Q: What is the target, and where is its site?

A: It is the HicA toxin of a Microbacteriaceae toxin-antitoxin system, and the site spans helices and neighboring loops. All structures and outcomes here are computed from a structural model, so they are plausible but unmeasured.

Q: The target sequence is: MAAPQNITPDSRQILDQIEYHATTHKIGWNDLVTMLKEVAEVEESHGGGKIDVHLGNQRLEIRRPDGVPVSEATVLEVRRMFKHAGWMG

The starting antibody Fv, numbered sequentially along each chain, is: VH: QVQLQQSGPEDVKPGASVKISCKASGYSSDDSFLNLNWVKQSPGKGLEWLAHIEDDGDTNYNPSLKSRATLTVDKSSSTVYLELRSLTSEDSSVYYCARYVLDDSNTLTVYWGQGTTVTVSS VL: DIVMTQTPSSLPVSLGDQASISCRSSQSLKDGFSPIKLEWYLQKPGQSPKLLIYKASDRASGVPDRFSGSGSGTDFTLKISRVEAEDLGIYYCFQNLRYPGTFGAGTKLELK

Predicted starting complex, target first:
């Protein structure tokens, strides 16, 4: 599986926050979805209340939080998806 | 400000076990005391990475430990423990805990504990 | 395991000199779009190590701009543009791409 080669600076910042520390910074829903669209296949629900993310053989469903930011549990699930896809260590 | 406070020095005999603690404090992120590494420094031999516990509790160990180590967590005290078993004189070292943190500018730093000296002597 | 080879083992300098320390990895430290997993640390006598550089070239918080890192793939360099007394100590490179993470053997920066 080939990893994506081009990521915007803003999305790189989100990836660093996920990789190095799940609990220090608040990640907004829109920023998370924007980053995920750059590195994975993302399908959004009609109301925008959830997304399905596909990365290699990994699949993750994420629900939009009531308010901001996304929960620590959601950040850790995204981190786990990247780790199992083999490109976050 | 984040601080990592380690337990005090240990003097033990060969074959014994030791349990070293690393307590996180100094900010509102008690949930973030995980994602923590252990590093060994022997006199004159530099640094060796030993083990890592992720924020989700997943653990990774250096094979050099030969399954003699266990990481455990006490969430109520924000403390991570490294237990080392079947000690030999080669385990005499300073042991550090360390953790990566991004600052408000998304710039990385690493906080280190003060080190715990373990001396294994007959 | 990825082997990290540092040269030189000892680097005598005068204050104000430029210093250059090399680190070579046995495998590439670039993996897709992930950052290069190469870090530089300084350890002064009696102190815990301090992060200087991460991602091969990014300065850690509070590190002066006289420190710079470069390189990609397997060959990496730490440069100090003007050595100050507070820069003396032992420098280590570290890879964190694959478990186990591994350090170089160290370079002692010392006065002539």
């Amino acid at each position: 599986m080939a990893a994506p080669q081009n990521i915007t600076p803003d999305s790189r910042q989100i990836l660093d926050q996920i990789e190095y520390h799940a609990t220090t910074h608040k990640i907004g829903w829109n920023d998370l979805v924007t980053m995920l669209k750059e590195v994975a296949e993302v399908e959004e629900s009609h109301g925008g209340g959830k997304i399905d993310v596909h990365l290699g053989n990994q699949r993750l469903e994420i629900r939009r939080p009531d308010g901001v930011p996304v929960s620590e549990a959601t950040v850790l699930e995204v981190r786990r998806m990247f780790k199992h896809a083999g490109w976050m260590g | 400000q984040v601080q990592l406070q380690q337990s005090g020095p240990e003097d033990v005999k060969p074959g014994a076990s030791v349990k070293i603690s690393c307590k996180a404090s100094g900010y509102s992120s008690d949930d973030s005391f995980l994602n923590l590494n252990w590093v060994k420094q022997s006199p004159g031999k530099g640094l060796e990475w030993l083990a890592h516990i992720e924020d989700d509790g997943d653990t990774n160990y250096n094979p050099s430990l030969k399954s003699r180590a266990t990481l455990t967590v006490d969430k109520s005290s924000s403390t991570v423990y490294l237990e080392l078993r079947s000690l030999t004189s080669e385990d005499s070292s300073v042991y550090y805990c360390a953790r990566y943190v991004l600052d408000d500018s998304n710039t990385l730093t690493v906080y280190w504990g003060q080190g715990t000296t373990v001396t294994v002597s007959s | 395991d990825i082997v990290m080879t540092q040269t030189p083992s000892s680097l005598p300098v005068s204050l104000g000199d430029q210093a250059s320390i090399s680190c070579r990895s046995s495998q590439s430290l670039k993996d897709g779009f992930s950052p290069i997993k190469l870090e530089w640390y300084l350890q002064k006598p009696g102190q815990s190590p301090k992060l200087l550089i991460y991602k091969a070239s990014d300065r850690a918080s509070g590190v002066p701009d006289r420190f710079s890192g470069s390189g990609s793939g397997t060959d990496f360099t730490l440069k100090i543009s003007r050595v100050e007394a507070e820069d003396l100590g032992i420098y280590y490179c570290f890879q964190n791409l694959r478990y186990p993470g591994t350090f170089g053997a160290g370079t002692k920066l010392e006065l002539k």

What does the first trial, heavy-chain S32->P + R99->K, do?

A: S32 rests against target T23, and R99 hydrogen-bonds to target H21. The pair is predicted to be neutral, so the start remains the incumbent. P32 only grazes T23 and K99 loses H21, but heavy-chain L102 picks up H21, perhaps compensating.

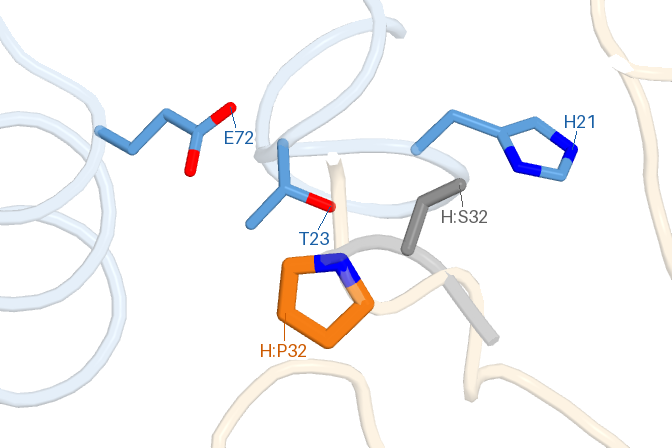
Heavy-chain S32->P is shown with the old side chain gray, the new orange, and target H21, T23 and E72 blue. Dashes in these pictures mark polar contacts in a single prediction; only those that persist from model to model count as bonds in the text.

Q: And heavy-chain S29->G + L102->M?

A: S29 has no stable contact, while L102 touches target D16, Q17, Y20 and H25. The modelled interface is about as good as before. G29 remains unengaged and M102 keeps only Y20, a loss possibly offset by light-chain P35 meeting target E19.

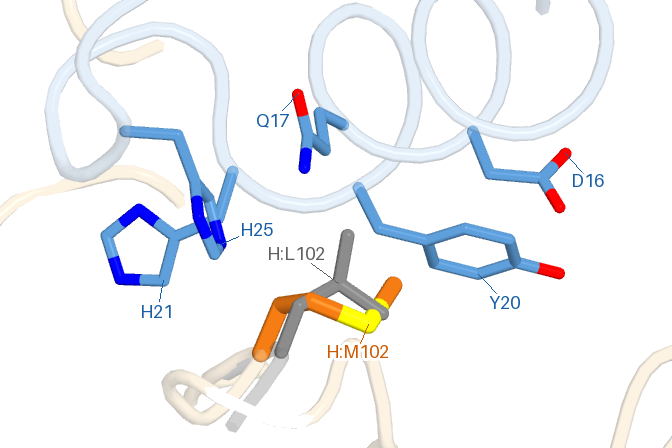
Heavy-chain L102->M appears with target D16, Q17, Y20, H21 and H25.

Q: What about heavy-chain L108->V + light-chain G32->A?

A: L108 lies against target Y20, and G32 grazes target A3. This is computed to be neutral. V108 keeps Y20 and A32 settles against A3, while light-chain S34 loses its hydrogen bond to target W87, suggesting an even trade.

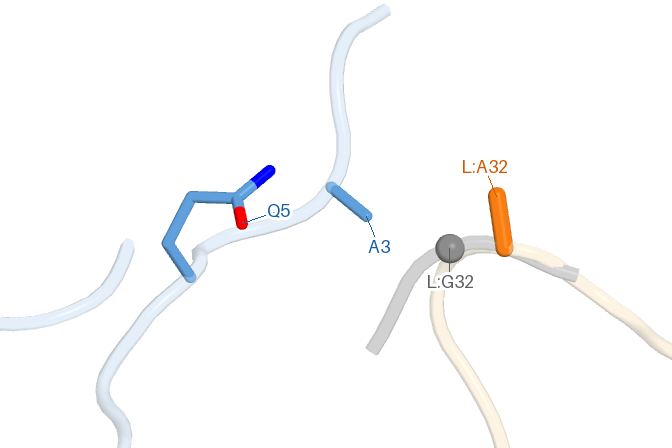
Light-chain G32->A appears with target A3 and Q5.

Q: How does heavy-chain S32->Q + D58->K fare?

A: S32 touches target T23, and D58 forms a salt bridge with target K83. Predicted binding is essentially unchanged. Q32 hydrogen-bonds to target E72, which may balance placing positive K58 beside K83.

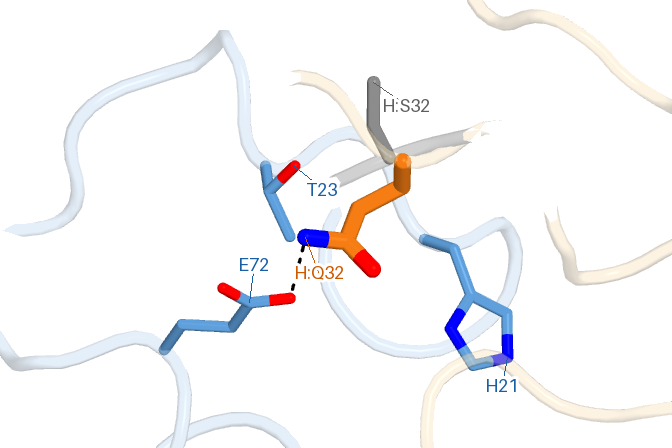
Heavy-chain S32->Q appears with target H21, T23 and E72.

Q: And heavy-chain Y100->Q + L108->T?

A: Both original residues press against target Y20. The modelled interface deteriorates sharply. No reliable pose emerges, but smaller, polar side chains probably cover that aromatic ring poorly.

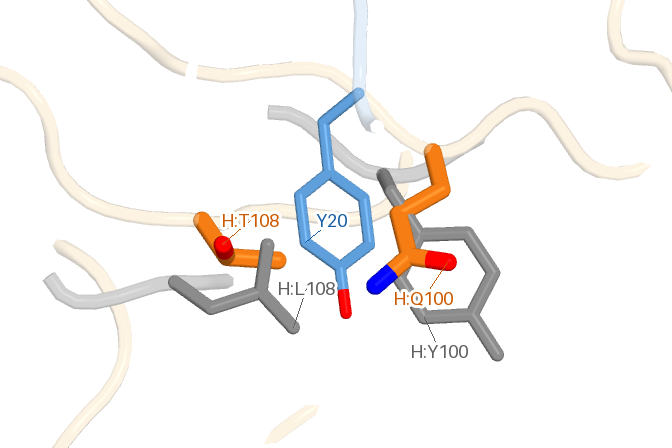
Heavy-chain Y100->Q + L108->T appears with target Y20.

Q: What happens with heavy-chain N35->S + E54->N?

A: N35 hydrogen-bonds to the backbone of target Y20, and E54 pairs with target R79 and K83. The mutations are predicted to be strongly deleterious. The pose is uncertain; shortening the hydrogen-bonding side chain, removing the charge, or both could be responsible.

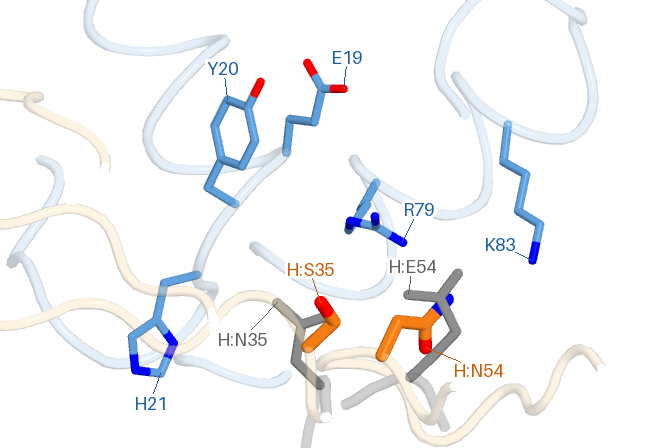
Heavy-chain N35->S + E54->N is overlaid on the earlier pose with target E19, Y20, H21, R79 and K83.

Q: What about heavy-chain V101->W + light-chain G32->F?

A: V101 contacts target H21, and G32 skims target A3. The modelled interface improves, making this the incumbent. W101 has no steady partner, while F32 lies against target W87. Aromatic packing may outweigh contacts lost elsewhere, though neither mutation is tested alone.

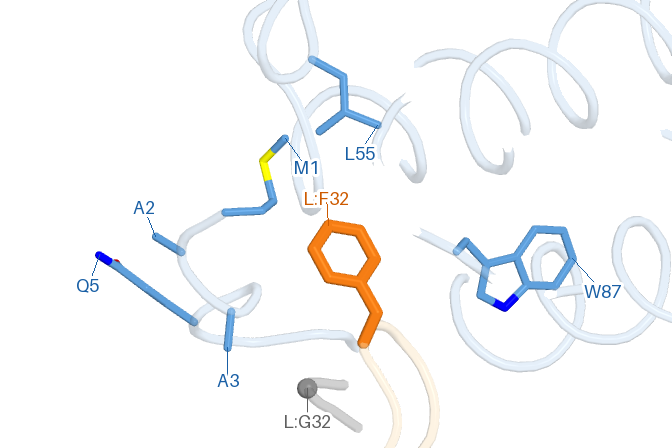
Light-chain G32->F appears with target M1, A2, A3, Q5, L55 and W87.

Q: And light-chain K37->P + R98->G?

A: K37 forms a salt bridge with target E19, whereas R98 has no stable contact. The modelled interaction gets weaker. Neither replacement engages the target, and light-chain D31 now sits near E19, so repulsion plausibly replaces attraction.

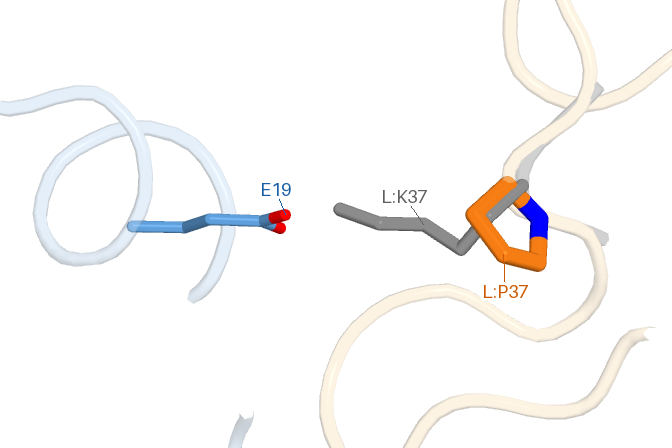
Light-chain K37->P appears with target E19.

Q: How does heavy-chain L108->Y + light-chain F33->Q do?

A: L108 touches target Y20, and F33 nestles among target P4, L15, V39, F82 and W87. The pair is computed to be highly unfavorable, with no dependable pose. Glutamine probably suits that hydrophobic patch poorly, although the bulkier Y108 may contribute.

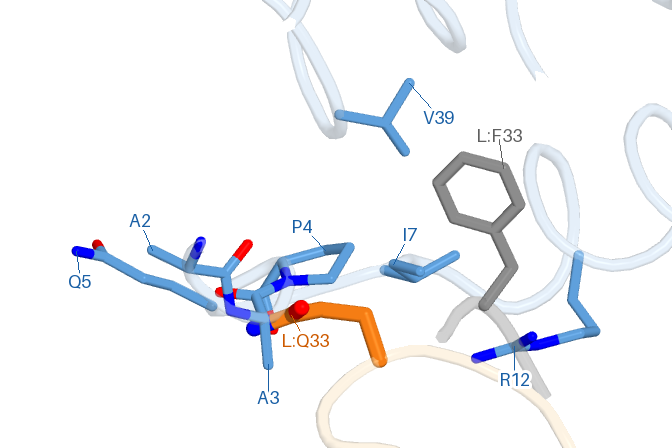
Light-chain F33->Q is overlaid on the earlier pose with target residues including P4, I7, R12 and V39.

Q: What about heavy-chain S32->E + light-chain P35->F?

A: S32 now has no steady partner, and P35 just brushes target R12. This is predicted to be beneficial and becomes the incumbent. F35 packs against target I7 and R12, while light-chain K55 and D58 gain salt bridges to target E19 and R12, respectively. These gains likely outweigh placing E32 near the like-charged target E72.

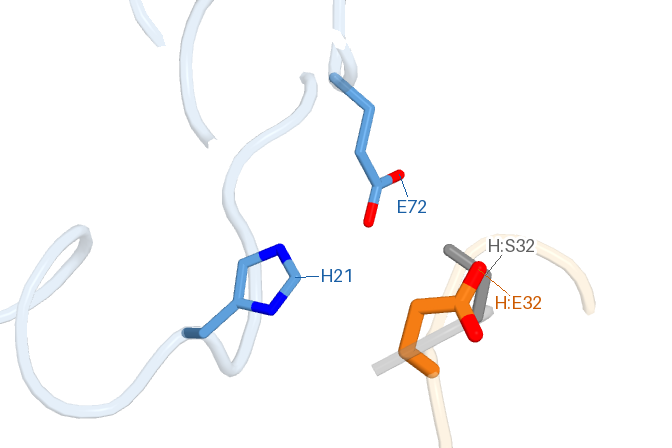
Heavy-chain S32->E appears with target H21 and E72.

Q: And heavy-chain L102->F + L108->N?

A: L102 spans target D16, Q17, Y20 and A22, and L108 also meets Y20. The mutations are predicted to impair binding. F102 retains D16 and Y20 and adds backbone hydrogen bonds, but N108 merely grazes target Q13. Reduced nonpolar cover for Y20 may be the cost.

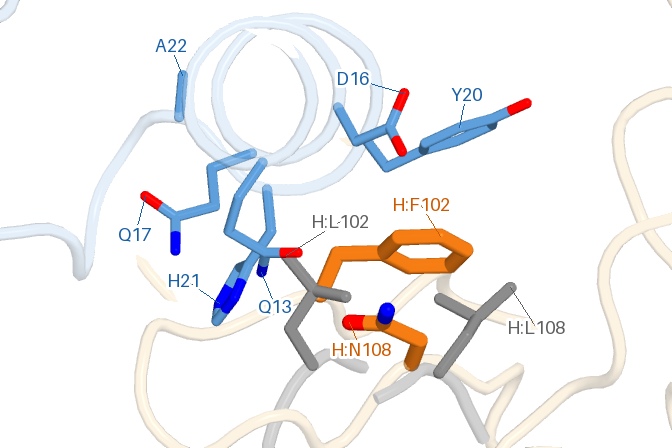
Heavy-chain L102->F + L108->N appears with target Q13, D16, Q17, Y20, H21 and A22.

Q: What does heavy-chain W101->R + L108->F do?

A: In the incumbent, W101 touches target A22 and L108 touches target Y20. The modelled interface deteriorates. R101 contacts target H21 and F108 keeps Y20, so the contacts offer no clear explanation.

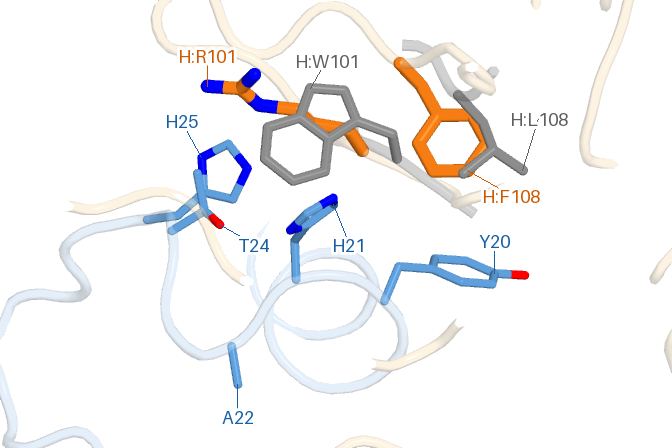
Heavy-chain W101->R + L108->F appears with target Y20, H21, A22, T24 and H25.

Q: And heavy-chain Y100->F + light-chain K37->N?

A: Y100 rests on target Y20, and K37 pairs with target E19. The modelled interaction gets much weaker. F100 keeps Y20, but N37 scarcely reaches E19, and light-chain K55 loses its salt bridge to target D16. Lost charge pairing is the likelier cause.

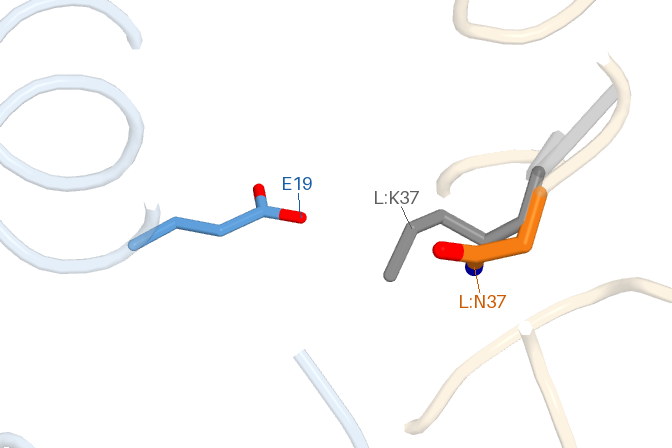
Light-chain K37->N appears with target E19.

Q: What about heavy-chain E54->D + light-chain F32->G?

A: E54 now pairs only with target R79, and F32 contacts target M1, P4 and L55. The combination is predicted to improve binding and becomes the incumbent. D54 bridges both R79 and target K83, while the restored glycine makes no stable contact. The shorter acid may fit better, but its effect is not isolated.

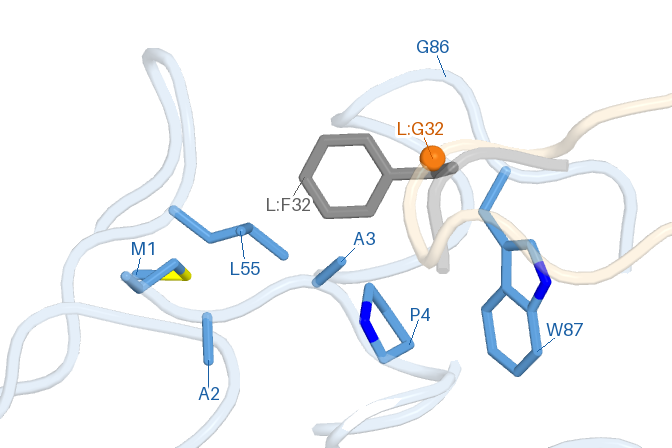
Light-chain F32->G appears with target residues including M1, P4, L55 and W87.

Q: How does heavy-chain D58->N + L108->Y fare?

A: D58 pairs with target K83, and L108 meets target Y20. This is computed to be very unfavorable. N58 disengages and, although Y108 keeps Y20, the pose shifts and neighboring salt bridges rearrange. Since reversing the charge at heavy-chain 58 is tolerated in an earlier pair, tyrosine's bulk is a plausible cause.

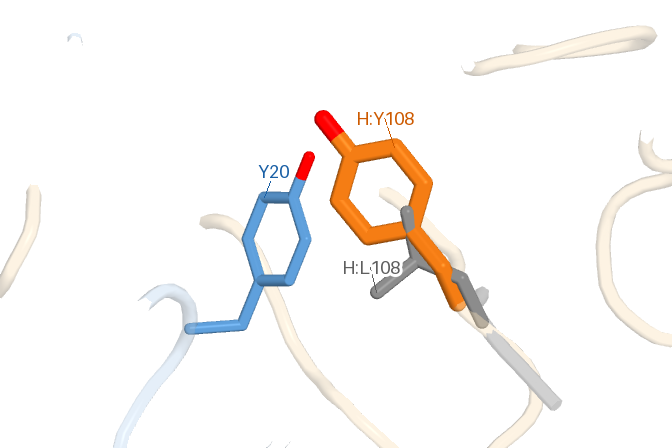
Heavy-chain L108->Y appears with target Y20.

Q: And light-chain F33->Y + K37->F?

A: F33 occupies the target's hydrophobic patch, and K37 pairs with target E19. The modelled interface deteriorates greatly, leaving no trustworthy pose. Burying a hydroxyl and removing a positive charge could each be costly.

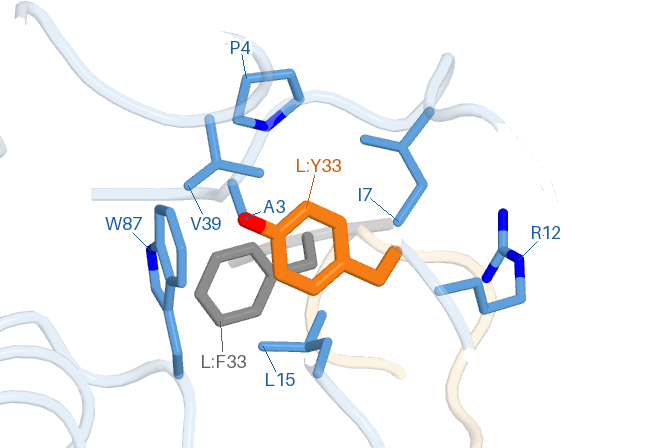
Light-chain F33->Y appears with target residues including P4, L15, V39 and W87.

Q: What about heavy-chain L108->M + light-chain K37->N?

A: L108 contacts target Y20, and K37 bridges to target E19. The pair is predicted to be strongly deleterious. M108 keeps Y20, but N37 hardly meets E19. Heavy-chain N35 loses its hydrogen bond, and light-chain K55 again loses target D16. The repeated pattern points toward a need for K37.

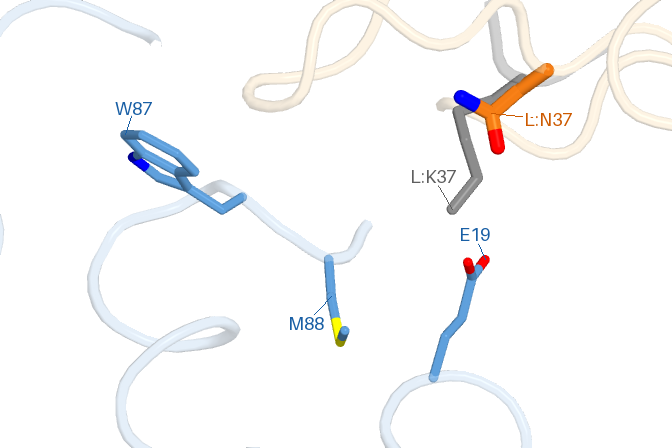
Light-chain K37->N appears with target E19, W87 and M88.

Q: Which design is best overall?

A: The incumbent carrying heavy-chain S32->E + E54->D + V101->W + light-chain P35->F is predicted to be far better than the start, with moderate confidence in its interface.

Its sequence is: VH: QVQLQQSGPEDVKPGASVKISCKASGYSSDDEFLNLNWVKQSPGKGLEWLAHIDDDGDTNYNPSLKSRATLTVDKSSSTVYLELRSLTSEDSSVYYCARYWLDDSNTLTVYWGQGTTVTVSS VL: DIVMTQTPSSLPVSLGDQASISCRSSQSLKDGFSFIKLEWYLQKPGQSPKLLIYKASDRASGVPDRFSGSGSGTDFTLKISRVEAEDLGIYYCFQNLRYPGTFGAGTKLELK

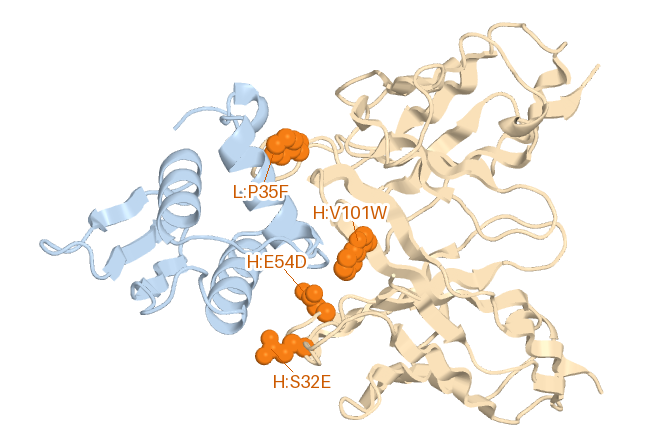
The final complex shows the target pale blue, the binder pale orange, and side chains differing from the start as orange spheres.

Q: What does this target want from a binder?

A: The predictions favor two nonpolar anchors. Light-chain F33 fills the patch around target L15, V39 and W87, with light-chain F35 alongside on target R12 and L15. Heavy-chain Y100, L102 and L108 surround target Y20, whose backbone hydrogen-bonds to heavy-chain N35.

They also favor complementary charges: heavy-chain aspartates 54, 56 and 58 facing the target's R79 and K83 patch, light-chain K37 and K55 facing its E19 and D16, and light-chain D58 facing its R12.

Paired mutations leave individual blame uncertain, but the predictions argue against replacing light-chain K37, making light-chain F33 more polar, or changing heavy-chain N35 while removing the acid at heavy-chain 54. At heavy-chain 108, they favor a modest aliphatic side chain over a polar or aromatic one.